Designing a small helical binder for putative enoyl-CoA hydratase 1

The surface this binder covers is a mix of loops, short helical stretches and strand, where hydrophobic side chains lie among positively charged ones. It belongs to putative enoyl-CoA hydratase 1 from Pseudomonadota, whose sequence here may be just one domain. Every structure and outcome below is a computed prediction, and none comes from an experiment.

The target sequence is: MSDTIHYQDAEGLKKLISPELGAWSPSVKVTQDMINQFAELSGDRMWLHVDVERCKTQSPFGGKTIAHGFLLLSMISRFQTLPDVSTIVTGYRHMMNYGSDKLRFLNPVVVDSEIRARSRIKDIEVANGKTKVTSETELAAVGSDKPALIYEMAFVFV

The starting binder, 64 residues long, is: SSALFKLARAMVKFMKNLAAENGLEDNKDIQDAVQDLEDALQRGDPDEVEEAGDGLIEVMHKFV

Structure prediction before any mutation:
């Protein structure tokens, strides 16, 4: 708590980098109601997400609907798997969401699955008065040995 | 494993039907991913089937 690191302190900041993803979060169940609400919000009503009866015979995923990839991405904030770098890093004037260089949807998530996430700080670049912190998050269904998605998010401190 | 091959065959059928229903029979990404998985299924190597299946699932997410 008392340990903070100046945003230009490259050697101190490198200590935040982890070679491995952290612990899994508690799980969250992905319900058909959640999927239906996201379908309405996004306009993506493709039958594989919302047509429970059609899925019984036509879904290759055990006859079940699957969550939208973007629903799963939107749910990452529920898991709080990263340290709050805005409080650990000091001396900056602004912190900006840089965006992402990597988002992959790797494995579908069947309705009523429990999902969980784990994260790490993957990389830090300190140069030209800017500090870019890149995190990596993996989301997976409980019981699956494959991630459902991998997402990298970057923030810039100036 | 038997479950892996069963899922892979179901995915081929699903993706061909998706293409037909949406006028995507000539879509190169779908054609290539389906062909890769069909070839892997014919060779019968579980590692190749899993890899090609993962590729087809990634292509699926462009349309689902």
């Amino acid at each position: 708590m008392s340990d903070t690191i100046h945003y230009q302190d490259a050697e101190g900041l490198k200590k935040l980098i982890s070679p491995e993803l952290g612990a899994w979060s508690p799980s969250v169940k992905v319900t058909q109601d959640m999927i239906n609400q996201f379908a309405e919000l996004s306009g993506d009503r493709m039958w594989l997400h919302v047509d429970v009866e059609r899925c019984k015979t036509q879904s290759p995923f055990g006859g079940k609907t699957i969550a939208h990839g973007f629903l799963l991405l939107s749910m990452i904030s529920r898991f709080q798997t990263l340290p709050d770098v805005s409080t650990i890093v000091t001396g900056y004037r602004h912190m900006m969401n840089y965006g992402s260089d990597k988002l992959r949807f790797l494995n579908p998530v069947v309705v009523d699955s429990e999902i969980r996430a784990r994260s790490r700080i993957k990389d830090i670049e300190v140069a030209n008065g800017k500090t870019k912190v890149t995190s990596e998050t993996e989301l997976a269904a409980v019981g699956s040995d494959k991630p459902a998605l991998i997402y990298e998010m970057a923030f810039v401190f100036v | 494993s038997s479950a892996l091959f069963k899922l892979a065959r179901a995915m081929v059928k699903f993706m061909k039907n998706l293409a037909a229903e949406n006028g995507l029979e000539d879509n190169k990404d779908i054609q290539d991913a389906v062909q890769d998985l069909e070839d892997a299924l014919q060779r019968g190597d579980p590692d190749e089937v899993e890899e090609a299946g993962d590729g087809l699932i990634e292509v699926m997410h462009k349309f689902v």

The binder meets the target with its first and third helices. Each design is made from the running best, initially this starting sequence, and compared with it. Edits come in pairs, so their individual effects can only be inferred.

Binder E21, in helix 1, forms a salt bridge with target R54, and E58, in helix 3, forms one with target R104. Do E21K and E58D leave affinity intact? No, predicted affinity drops sharply, and the binder has no reliable placement. Lysine would face a like charge, while the shorter aspartate may struggle to reach its partner.

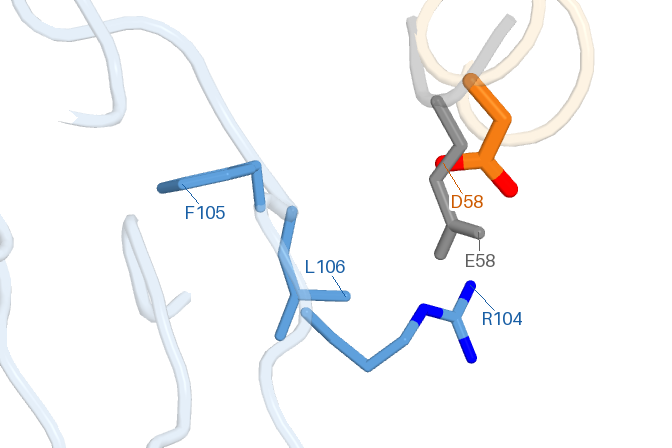
E58D is shown near target R104, F105 and L106, with the old side chain gray, the new one orange and target residues blue. Dashes in these pictures mark polar contacts in a single prediction; some don't hold up in repeat predictions, and the text doesn't count them.

E21A and D54N neutralize the binder acids that pair with target R54 and K146. What happens to binding? It is predicted to suffer greatly, and the model cannot settle on a complex. Asparagine keeps the shape of aspartate, but neither new residue can form a salt bridge, so lost charge is a plausible cause.

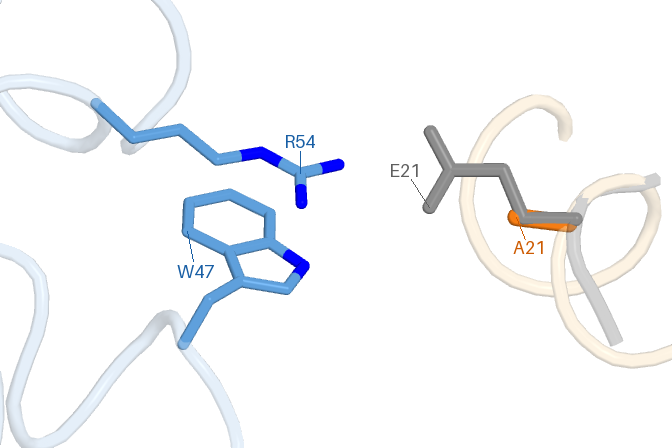
E21A is shown near target W47 and R54, with the variant laid onto the earlier design's pose.

In helix 1, A10 rests on target P60, and F14 on target W47, L48 and P60. Is a design with A10I and F14G at least as good as the running best? No, it is predicted to fall far short, with its position uncertain. Glycine removes a large ring and tends to loosen helices, losses that a bulkier residue one turn away apparently cannot offset.

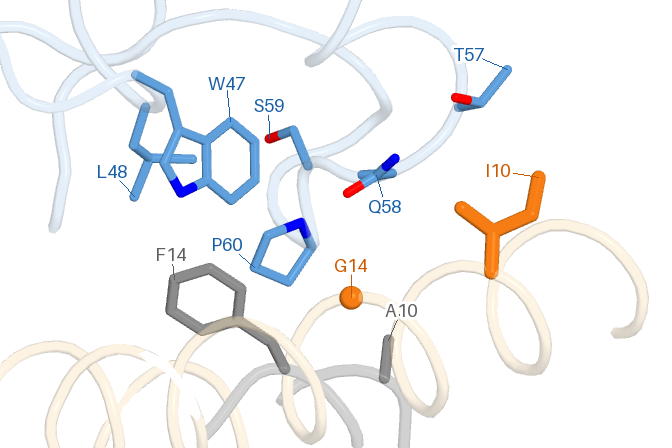
F14G and A10I are shown near target W47, L48 and P60.

Does affinity survive E21R and E58N, which replace the partners of target R54 and R104? No, computed affinity falls steeply, and no dependable arrangement emerges. Setting arginine against arginine while neutralizing the other acid probably suits this positive surface poorly.

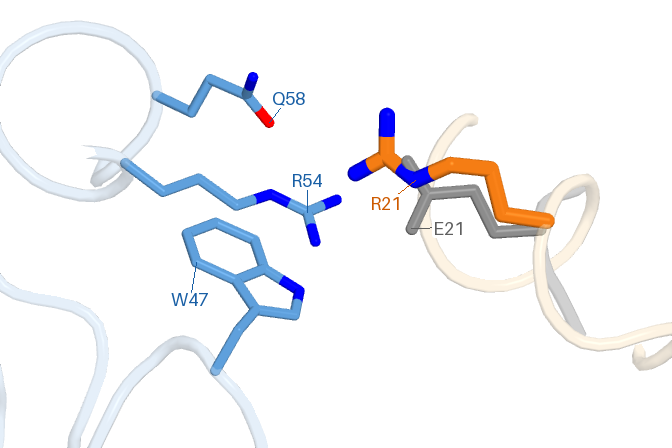
E21R is shown near target W47, R54 and Q58.

Binder L18 only grazes target M46, while nearby E21 pairs with target R54. How do L18M and E21S affect binding? They badly impair it in the prediction, leaving the docking unresolved. Serine is too short and neutral to stand in for glutamate, though the methionine may share the blame.

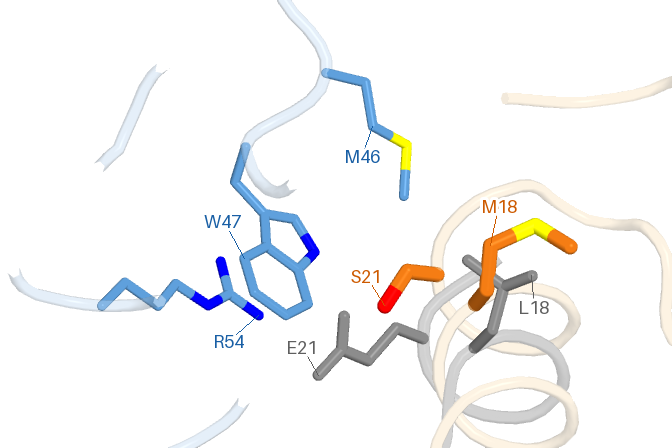
E21S and L18M are shown near target M46, W47 and R54.

Binder M60, in helix 3, lies against target F61, and the terminal V64 against target M46 and L48. Can M60L and V64P match the running best? No, the modelled design is far worse and has no trustworthy pose. Both replacements are nonpolar, so shape may matter: leucine branches where methionine is slender, and proline constrains the backbone.

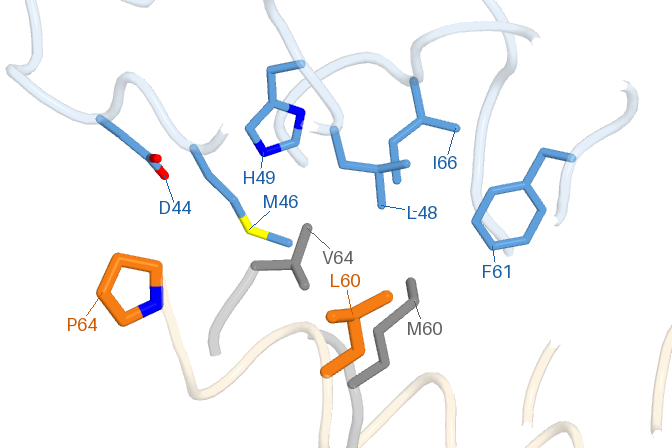
V64P and M60L are shown near target M46, L48 and F61.

E58L replaces the partner of target R104, and H61V replaces a histidine resting on target F105. Is affinity preserved? No, it is predicted to drop a long way. The new leucine leans on target L106 but cannot make the salt bridge, and valine hardly reaches F105. The added hydrophobic contact seems too little to repay those losses.

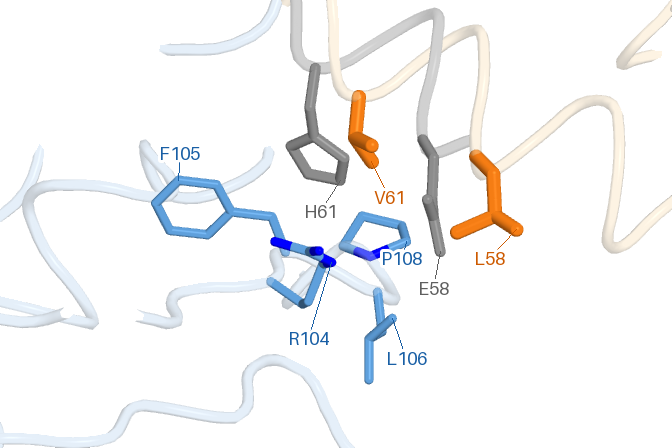
H61V and E58L are shown near target R104, F105, L106 and P108.

What about binding when E58L, again removing the partner of target R104, comes with V64K at the contact with target M46 and L48? The predicted damage is severe, and the binder finds no convincing placement. Besides losing an acid, it now offers a charge to hydrophobic side chains, a likely mismatch.

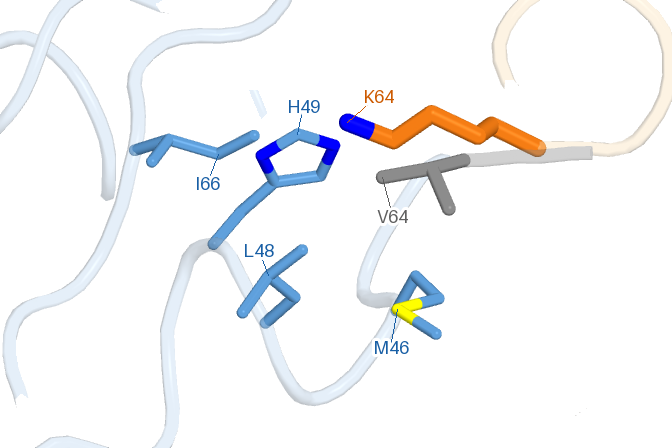
V64K is shown near target M46 and L48, with the variant laid onto the earlier design's pose.

M60I and V64H alter the residues covering target F61, M46 and L48. Does this pair clear the bar set by the running best? No, it is computed to miss by a wide margin, with no well-defined complex. Isoleucine may fit less readily than flexible methionine, and histidine is larger and more polar than valine.

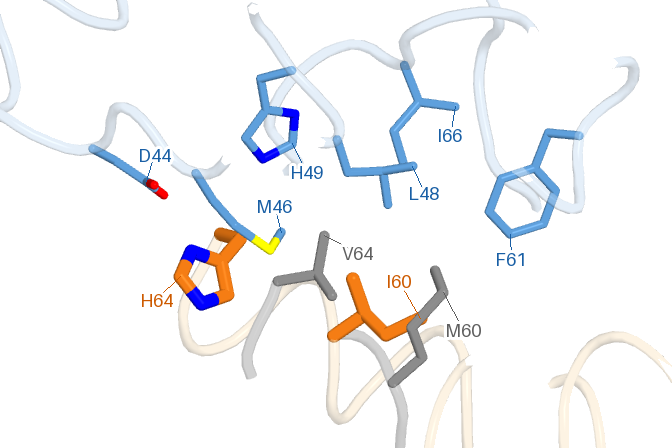
V64H and M60I are shown near target M46, L48 and F61.

Binder L7, in helix 1, touches target F61, while K28, in helix 2, has no lasting target contact. Do L7F and K28R leave affinity intact? Predicted affinity actually increases, and this design becomes the running best, carrying both edits forward. The new ring covers target P60 as well as F61, although binder A10 eases away from P60. R28 also lacks a stable contact, so the likelier explanation is the ring, whose flat face suits proline and phenylalanine.

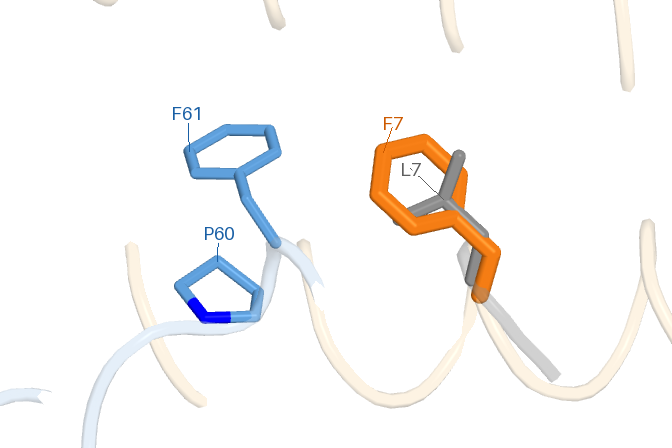
L7F is shown near target P60 and F61.

Binder A10 now just brushes target P60, and E50, in helix 3, forms a salt bridge with target K146. What do A10L and E50I do to binding? They impair it in the prediction. Leucine gains no firmer hold on P60, and isoleucine loses touch with K146, suggesting that a charge pair is given up for nothing.

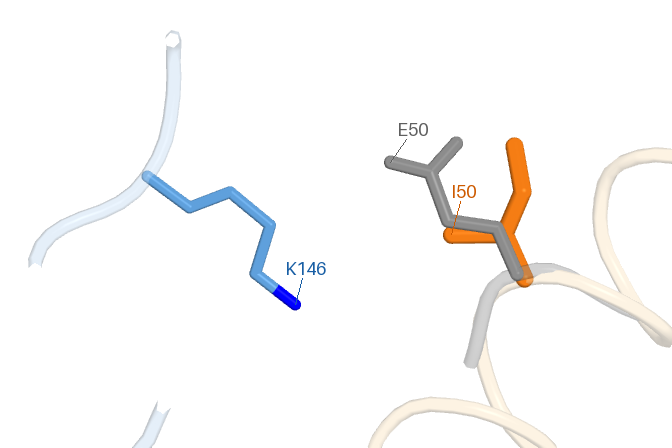
E50I is shown near target K146.

F14L changes the ring on target W47, L48 and P60, and E58R changes the partner of target R104. Is the result as good as the running best? No, it is predicted to be much worse. Leucine keeps W47 and P60 but loses L48, and the arginine makes no persistent contact. Binder A10 and L18 settle against target P60 and M46, respectively, apparently too little to offset the smaller side chain and reversed charge.

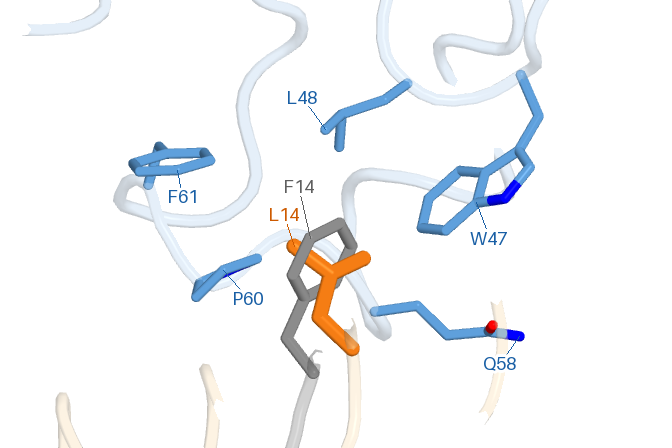
F14L is shown near target W47, L48 and P60.

E21D shortens the partner of target R54, while I57Y enlarges a helix 3 residue that only skims target L106, N107 and P108. Does affinity hold? No, computed affinity falls heavily. Tyrosine presses against those residues and target F61, and hydrogen bonds to the N107 backbone, but aspartate scarcely reaches R54. The broken salt bridge may outweigh these gains, or the tyrosine may carry a cost that its contacts do not reveal.

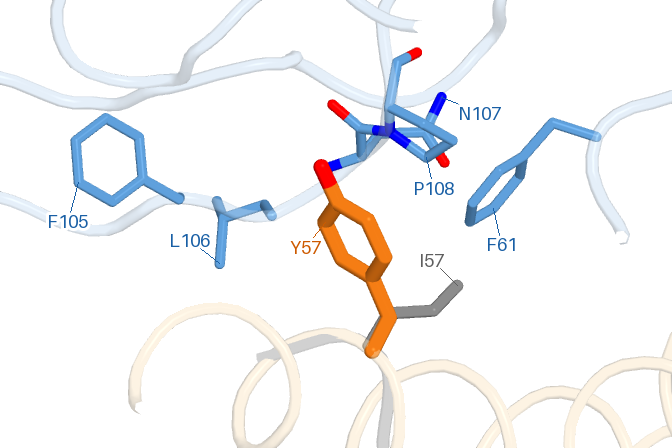
I57Y is shown near target F61, L106, N107 and P108.

Binder M11 lies on target P60 and F61, and E58 pairs with target R104. How does binding respond to M11Y and E58G? It is predicted to weaken greatly, with no credible pose. Tyrosine may crowd the spot, while glycine removes the charge and may destabilize helix 3.

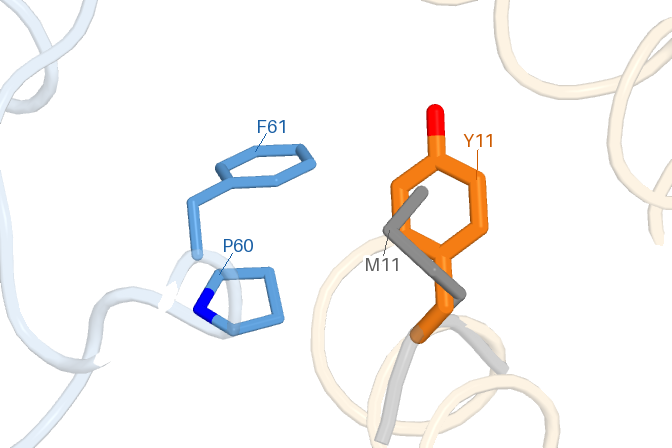
M11Y is shown near target P60 and F61.

In helix 3, G55 has no regular target contact, while H61 now sits against target F105, N107 and P108 and hydrogen bonds to the F105 backbone. Do G55A and H61F measure up to the running best? Yes, they are predicted to surpass it, and both are carried forward in the new running best. Phenylalanine gives up the hydrogen bond but covers the same residues, perhaps more snugly with its larger, nonpolar ring. Alanine adds no firm contact but may steady the helix, so either edit could be responsible.

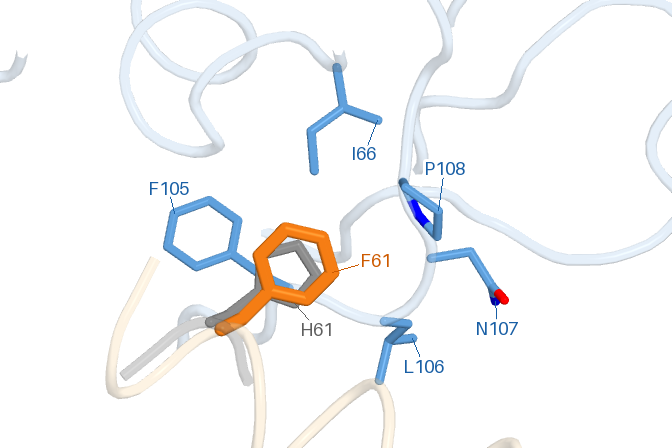
H61F is shown near target F105, N107 and P108.

M11L and F14Q change the helix 1 residues that together cover target W47, L48, P60 and F61. Is affinity retained? No, modelled affinity plunges, and the binder's placement becomes doubtful. Polar glutamine is probably a poor substitute for a ring on this patch, and leucine may lack methionine's reach.

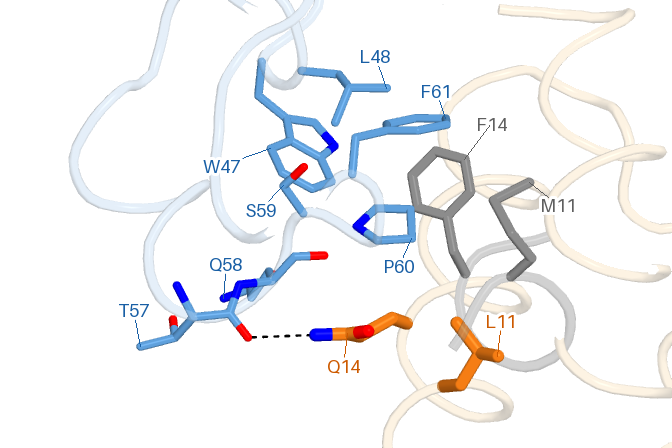
F14Q and M11L are shown near target W47, L48, P60 and F61.

Binder F7 covers target P60 and F61, while E58 pairs with target R104 and now also leans on L106. Where do F7N and E58P leave binding? It is predicted to be far weaker. Asparagine only grazes P60, and proline only grazes target F105. Binder I57 gains contact with target F61 and P108, and binder F61 with target I66, but these seem unable to make up for a lost ring, a lost salt bridge and a proline within a helix.

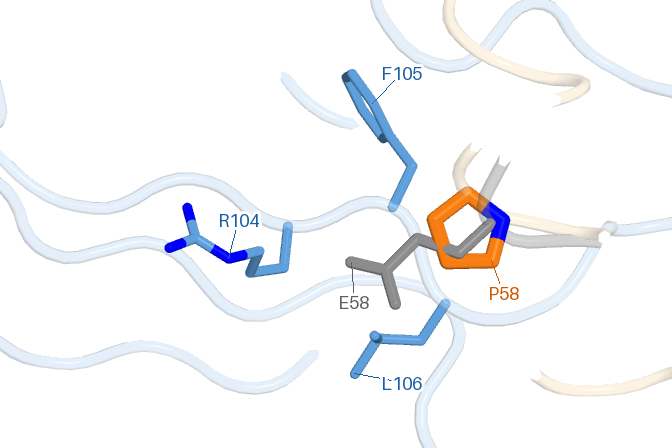
E58P is shown near target R104, F105 and L106.

The best design overall carries L7F, K28R, G55A and H61F. It is predicted to be far better than the start, with a confidently modelled interface.

Its sequence is: SSALFKFARAMVKFMKNLAAENGLEDNRDIQDAVQDLEDALQRGDPDEVEEAGDALIEVMFKFV

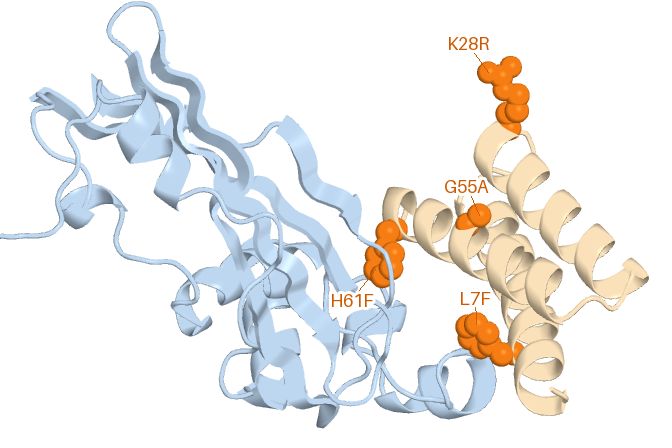
The whole final complex is shown with the target pale blue, the binder pale orange and the side chains that differ from the start as orange spheres.

The predictions favor a binder that covers this target's hydrophobic patches with well-fitted nonpolar side chains. That means phenylalanine at binder position 7 for target P60 and F61, at 14 for target W47, L48 and P60, and at 61 for target F105, N107 and P108. They also favor keeping methionine at binder positions 11 and 60 beside target F61, and valine at 64 against target M46 and L48.

Around those patches, the predictions favor acids: binder E21 for target R54, E58 for target R104, and E50 and D54 for target K146. Every design that alters one of these is predicted to be worse, even with aspartate replacing glutamate, although a second edit is always present. The changes to avoid are neutralizing, reversing or shortening these acids, shrinking the rings, placing polar residues on the hydrophobic patches, and introducing glycine or proline into the contacting helices.